User: What is the target?

Advisor: A Planctomycetota protein, or perhaps one domain of it, annotated only as "signal peptide prediction".

User: The binder is a nanobody, and both chains are numbered sequentially, with no antibody scheme.

Target: MRIIRYLWASPYTALGCLVGATALATGGSGKLVDGVWEFHGGAAVRFLNRLPLPNVAAITLGHSVIGRTAQALEDTRSHERVHVRQFERWGFFMGPAYLGCSVVLWLRGRDYYRDNPFEREAYAKQ

Starting binder: QVQLVETGGGLVQPGGSLKLSCAASGSISYNSRMGWYRQAPGKQRELVATMRGDRVIESEDSVKGRFTISRDNAKNTVYLQMNSLKPEDTAVYYCNALVYGMPSLNYWGQGTQVTVSS

Here is the predicted structure of the unmutated complex.
Amino acid sequence: MRIIRYLWASPYTALGCLVGATALATGGSGKLVDGVWEFHGGAAVRFLNRLPLPNVAAITLGHSVIGRTAQALEDTRSHERVHVRQFERWGFFMGPAYLGCSVVLWLRGRDYYRDNPFEREAYAKQ
Amino acid sequence: QVQLVETGGGLVQPGGSLKLSCAASGSISYNSRMGWYRQAPGKQRELVATMRGDRVIESEDSVKGRFTISRDNAKNTVYLQMNSLKPEDTAVYYCNALVYGMPSLNYWGQGTQVTVSS
Repeated sequence: MRIIRYLWASPYTALGCLVGATALATGGSGKLVDGVWEFHGGAAVRFLNRLPLPNVAAITLGHSVIGRTAQALEDTRSHERVHVRQFERWGFFMGPAYLGCSVVLWLRGRDYYRDNPFEREAYAKQ
Repeated sequence: QVQLVETGGGLVQPGGSLKLSCAASGSISYNSRMGWYRQAPGKQRELVATMRGDRVIESEDSVKGRFTISRDNAKNTVYLQMNSLKPEDTAVYYCNALVYGMPSLNYWGQGTQVTVSS
């Protein structure tokens, strides 16, 4: 049920498309690739610079992916598509679940980025 | 955080060889993409070679047969063996690491100068 998966992930997709709209308005580009909106350039780069991690190449938000460049979108596509499927399963709860896992890992002295179960799944299935 | 440190650049005569090393500090997955790019004066940065895990993903046509990329995952280090160097290989060589994640992160080294001159 593709529509149900889109609706379940839609809060994150809406944020991604809002960022994407600002990219299009400021000289960036966007396109639909296999049911996922991919945006890069323009104001999307400033959005990526504001994330709490340095050197961001791309991030998945529901059924959208925000990348720094077209090459970054291409280089990360298979990995980011696993994250899209994770958003379809977890919907609204994807953000809290991901961050909660990272917080727990951080409190236990583990790598909150690499050891996150969502990332381990994405590496295995990419 | 990951920091990339390139070593091994220098001045070499045409036909000579150099081996570049790029050591990554910090935690990266063995499935991260690592590679080498170069930028000659007045030109855009261009791909030289990349690999993920122990597989070479891409290598520039002009360097095939002369340059070999390799990786020691235990040391988090990627190497570029450059043989049969030509003056047109003169450039600053940059190490790159793409660490997949949410978000995916793209790290660059400071670069190391390679000069091929008689």

Where is the site?

Advisor: It spans the target's loop and strand from Leu53 to Thr60, a helix bearing Asp75, Glu80 and His83, and nearby Tyr98, Tyr113, Arg114 and Tyr123. The binder engages mainly through CDR3 (here positions 98 to 107), with help from CDR1 (27 to 33). Nothing here has been made or tested; all structures and binding effects are predicted.

User: Each trial alters the parent, the best binder so far. Would lysine in place of Arg33, with glutamine in place of Leu105, be a step backward?

Advisor: No, the prediction is more like standing still. Lysine keeps the salt bridge to target Asp75. Glutamine trades packing on target Val56 and Tyr113 for contact with Asn55 and a hydrogen bond to Pro54's backbone, apparently an even exchange. The parent stays.

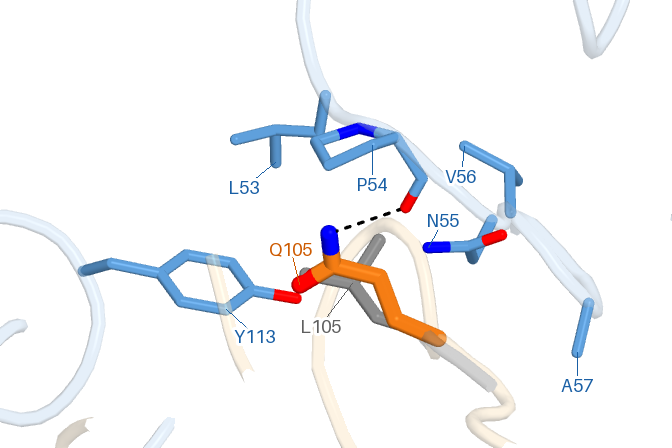
Glutamine in place of Leu105 near target Pro54 and Asn55, with the old side chain gray, the new orange and target residues blue. Here and below, any dashes link polar atoms that lie close in one sampled model; the text goes by what most predictions agree on, which may be fewer bonds.

User: Verdict on phenylalanine in place of Tyr100, with glutamine in place of Leu105?

Advisor: Predicted neutral, so neither is kept. Phenylalanine still lies against target Thr76, His79 and Tyr123 and adds Gln126, suggesting the hydroxyl is dispensable. Glutamine makes the same trade.

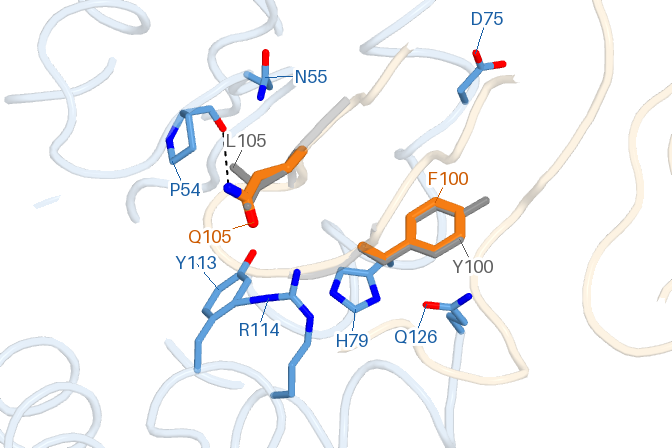
Phenylalanine in place of Tyr100 and glutamine in place of Leu105, with target His79 and Pro54.

User: Does glycine in place of Leu105, with leucine in place of Asn106, leave binding intact?

Advisor: No, it impairs predicted binding. Leucine preserves the backbone hydrogen bond to target Asn55, but glycine only grazes Val56 and Tyr113. Lost packing and a floppier loop may be the cost.

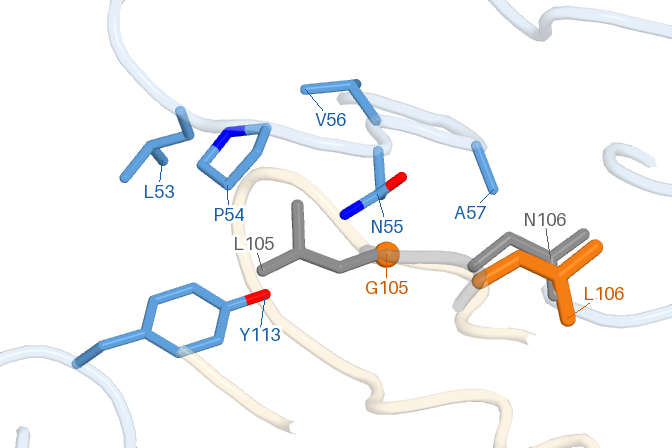
Glycine in place of Leu105 and leucine in place of Asn106, near target Asn55 and Val56.

User: How would phenylalanine in place of Tyr100, with glutamate in place of Pro103, change engagement?

Advisor: It weakens modelled engagement, and no reliable pose emerges. Phenylalanine is tolerated earlier, so suspicion falls on putting a charge where proline meets the target's hydrophobic Leu51, Leu53, Val56 and Ile59.

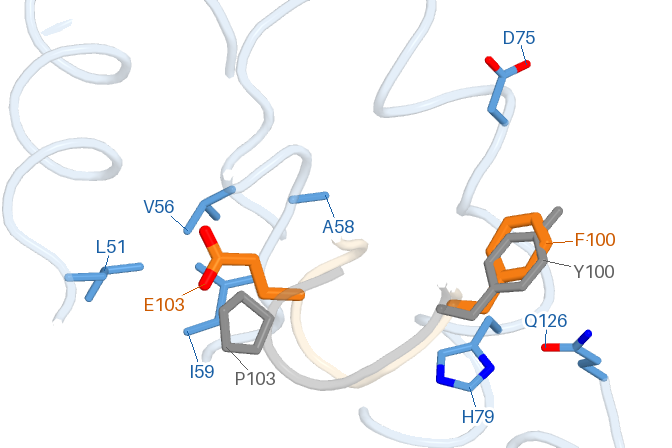
Phenylalanine in place of Tyr100 and glutamate in place of Pro103, overlaid on the parent's pose near target His79 and Ile59.

User: Does tryptophan in place of Arg33, with serine in place of Tyr100, compromise recognition?

Advisor: Yes, predicted recognition is severely compromised. The pose is too uncertain to read, but the pair removes both the charge facing target Asp75 and the ring against His79 and Tyr123.

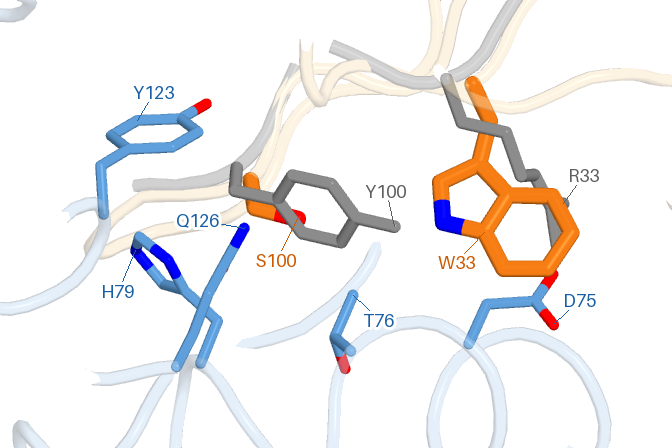
Tryptophan in place of Arg33 and serine in place of Tyr100, with target Asp75, His79 and Tyr123.

User: Classify the effect on binding of tyrosine in place of Gly101, with threonine in place of Asn106.

Advisor: Sharply decreased in the prediction, with no trustworthy pose. Glycine's backbone hydrogen-bonds to target His79, where a ring may not fit. Threonine could also disturb the backbone bond to target Asn55.

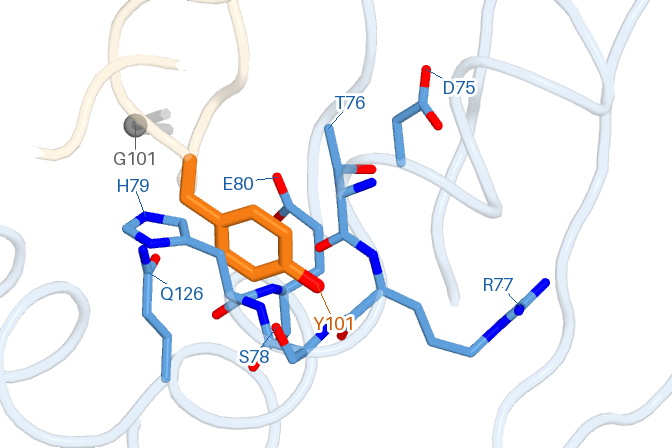
Tyrosine in place of Gly101, overlaid on the parent's pose near target His79 and Glu80.

User: Would tyrosine in place of Ser29, with alanine in place of Pro103, be a step backward?

Advisor: No, a predicted step forward, and this becomes the parent. Tyrosine keeps contact with target Tyr123, lies against Arg114 and hydrogen-bonds to its backbone. Alanine retains only Ile59 of proline's hydrophobic partners, but binder Met102 gains backbone bonds to target Thr60 and His83. Either substitution could be responsible.

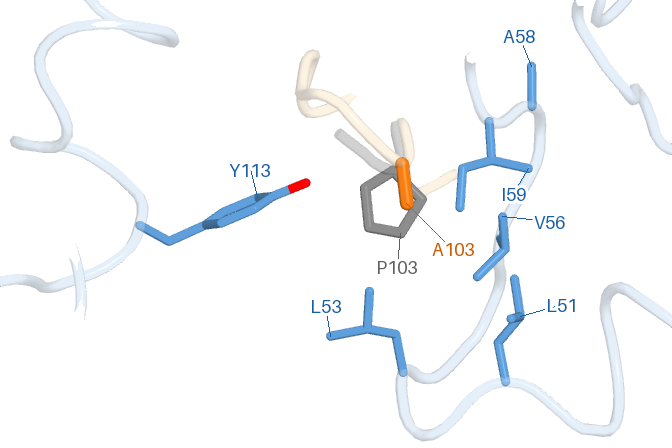
Alanine in place of Pro103, near target Val56 and Ile59.

User: Verdict on serine in place of Tyr29, with phenylalanine in place of Met102?

Advisor: Detrimental, by prediction. Serine hardly reaches target Arg114 and Tyr123, while phenylalanine keeps methionine's contacts with His83, Phe87 and Tyr98. Losing the CDR1 ring seems the likelier cause.

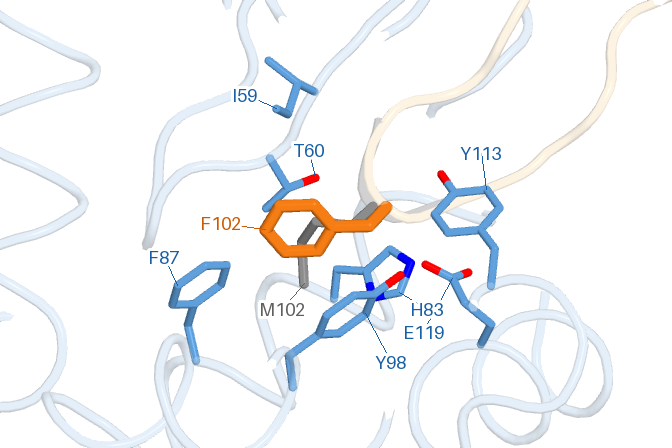
Phenylalanine in place of Met102, among target His83, Phe87 and Tyr98.

User: Does glycine in place of Arg33, with arginine in place of Met102, leave binding intact?

Advisor: No, it greatly impairs computed binding, and the pose moves. Glycine gives up the salt bridge to target Asp75. Arginine pairs with target Glu80 and Glu119 but leaves Phe87; those new salt bridges apparently cannot compensate.

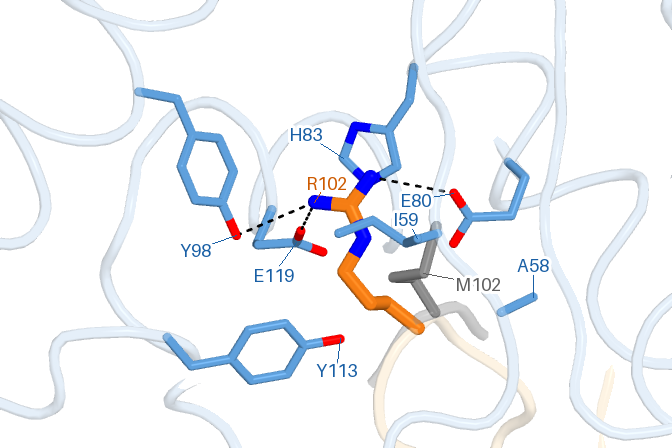
Arginine in place of Met102 near target Glu80 and Glu119, with the old binder overlaid on the new pose.

User: How would tryptophan in place of Asn31, with leucine in place of Ser104, change engagement?

Advisor: It weakens predicted engagement considerably. Tryptophan adds contact with target Arg114 as binder Tyr29 loses it. Leucine keeps the backbone bonds to target Ala57 and Ala58 but cannot hydrogen-bond to Glu80, possibly leaving that acid short of a partner.

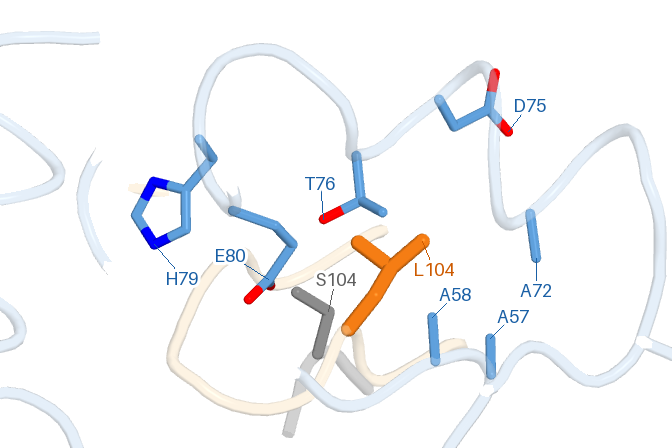
Leucine in place of Ser104, near target Ala57, Ala58 and Glu80.

User: Does tryptophan in place of Tyr100, with glutamine in place of Leu105, compromise recognition?

Advisor: No, predicted recognition improves, and both are carried forward. Tryptophan keeps target His79, Tyr123 and Gln126, adds Thr76, and can donate a ring hydrogen bond to Asp75's backbone. Glutamine again bonds to target Pro54. Its earlier neutral pairings point toward tryptophan, without isolating it.

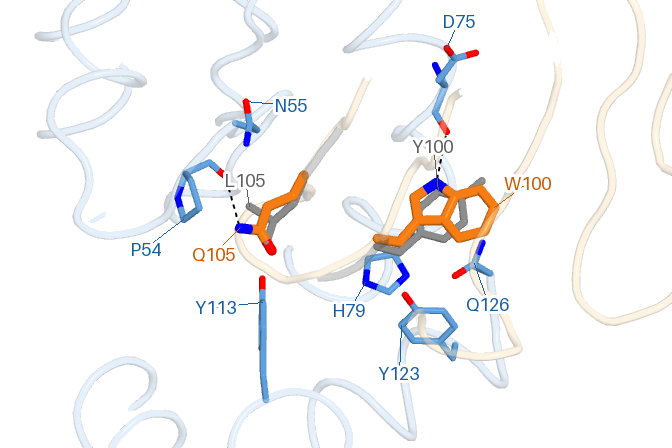
Tryptophan in place of Tyr100 and glutamine in place of Leu105, with target Asp75, His79 and Pro54.

User: Classify the effect of aspartate in place of Asn31, with glutamate in place of Asn106.

Advisor: Predicted binding is increased, making this the parent. The contacts do not explain why: aspartate still touches target Tyr123, and glutamate keeps the backbone bond to Asn55 while sitting near the like-charged Asp75.

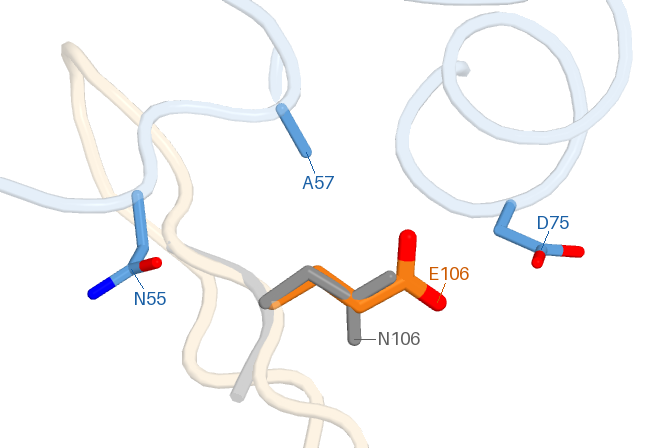
Glutamate in place of Asn106, near target Asn55 and Asp75.

User: Would phenylalanine in place of Tyr29, with arginine in place of Met102, be a step backward?

Advisor: Yes, modelled binding worsens. Phenylalanine preserves the packing on target Arg114 and Tyr123. Arginine loses His83 and brings a charge beside Phe87 and Tyr98, a pocket that probably prefers a nonpolar occupant.

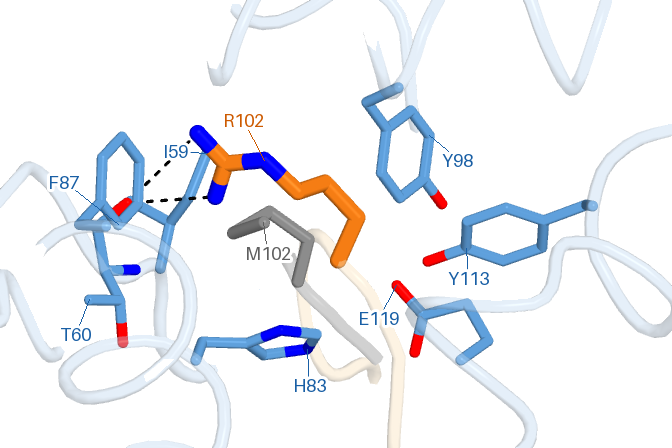
Arginine in place of Met102, among target His83, Phe87 and Tyr98.

User: Verdict on threonine in place of Tyr29, with tyrosine in place of Ser104?

Advisor: Predicted to be highly detrimental, with no dependable pose. Threonine removes the ring against target Arg114, and tyrosine may be too bulky for serine's niche between Ala58 and Glu80.

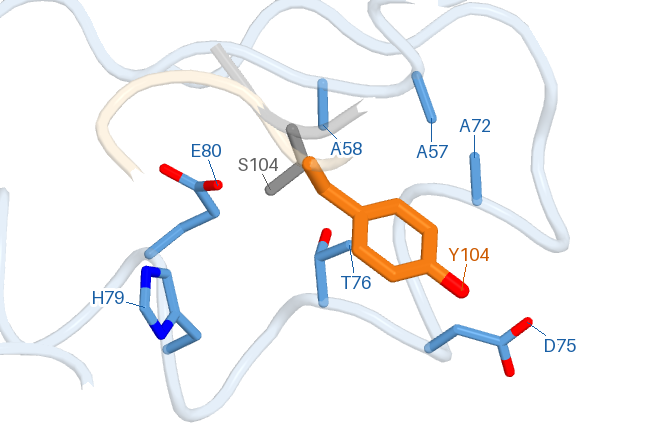
Tyrosine in place of Ser104, near target Ala58, Thr76 and Glu80.

User: Does tyrosine in place of Asp31, with tyrosine in place of Trp100, leave binding intact?

Advisor: No, it impairs predicted binding. Tyr100 lacks tryptophan's contacts with target Asp75 and Thr76. Tyr31 settles against target Arg114 while binder Tyr29 loses both its partners, hinting that the two rings compete.

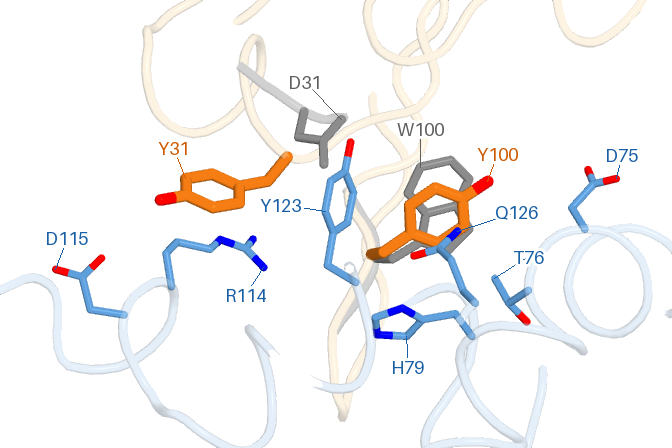
Tyrosine in place of both Asp31 and Trp100, with target Asp75, Arg114 and Tyr123.

User: How would serine in place of Tyr29, with phenylalanine in place of Trp100, change engagement?

Advisor: It weakens computed engagement. Serine again only brushes target Arg114 and Tyr123. Phenylalanine packs much like tryptophan but loses the hydrogen bonds to target Asp75 and Arg114. Both may contribute.

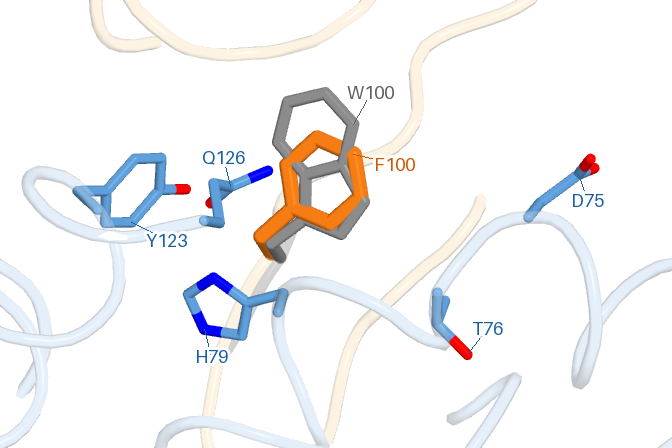
Phenylalanine in place of Trp100, near target Asp75, His79 and Tyr123.

User: Does serine in place of Asp31, with histidine in place of Tyr107, compromise recognition?

Advisor: Yes, predicted recognition is compromised. Serine's backbone bonds to target Tyr123 and histidine bonds to Asn55, but both replace packing, and binder Tyr29 loses Tyr123. The lost packing may outweigh the new bonds.

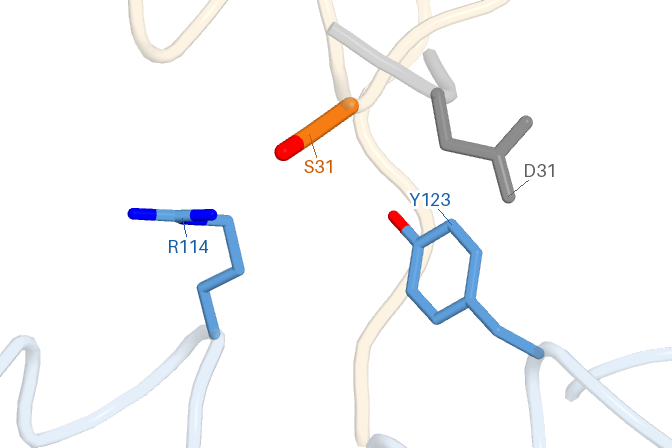
Serine in place of Asp31, near target Arg114 and Tyr123.

User: Which design is best overall?

Advisor: The parent carrying Tyr29, Asp31, Trp100, Ala103, Gln105 and Glu106. It is predicted to bind far better than the start, with a confidently modelled interface.

Final binder: QVQLVETGGGLVQPGGSLKLSCAASGSIYYDSRMGWYRQAPGKQRELVATMRGDRVIESEDSVKGRFTISRDNAKNTVYLQMNSLKPEDTAVYYCNALVWGMASQEYWGQGTQVTVSS

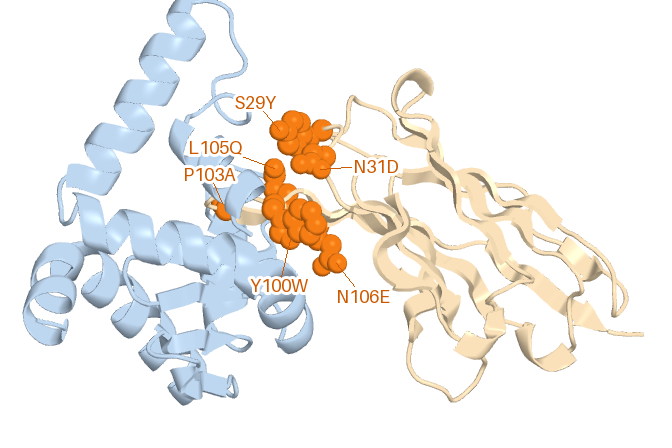
The final complex, with the target pale blue, the binder pale orange and the substituted side chains as orange spheres.

User: What does this target want from a binder?

Advisor: Substitutions come in pairs, so single preferences are inferred. The predictions favor a CDR3 that lays its backbone along target Asn55 to Thr60. Within it, they favor tryptophan at 100 against the target helix, glycine at 101, a nonpolar residue such as methionine at 102, a small uncharged one at 103, and serine at 104 for target Glu80. Position 105 accepts leucine or glutamine, while 106 binds through its backbone.

In CDR1, they favor tyrosine at 29 against target Arg114 and Tyr123, and a positive charge at 33 for Asp75. Aspartate at 31 and glutamate at 106 help as a pair, for unclear reasons.

They argue against bulk at 31, 101 or 104, charge at 102 or 103, and small side chains at 29, 33, 100 or 105.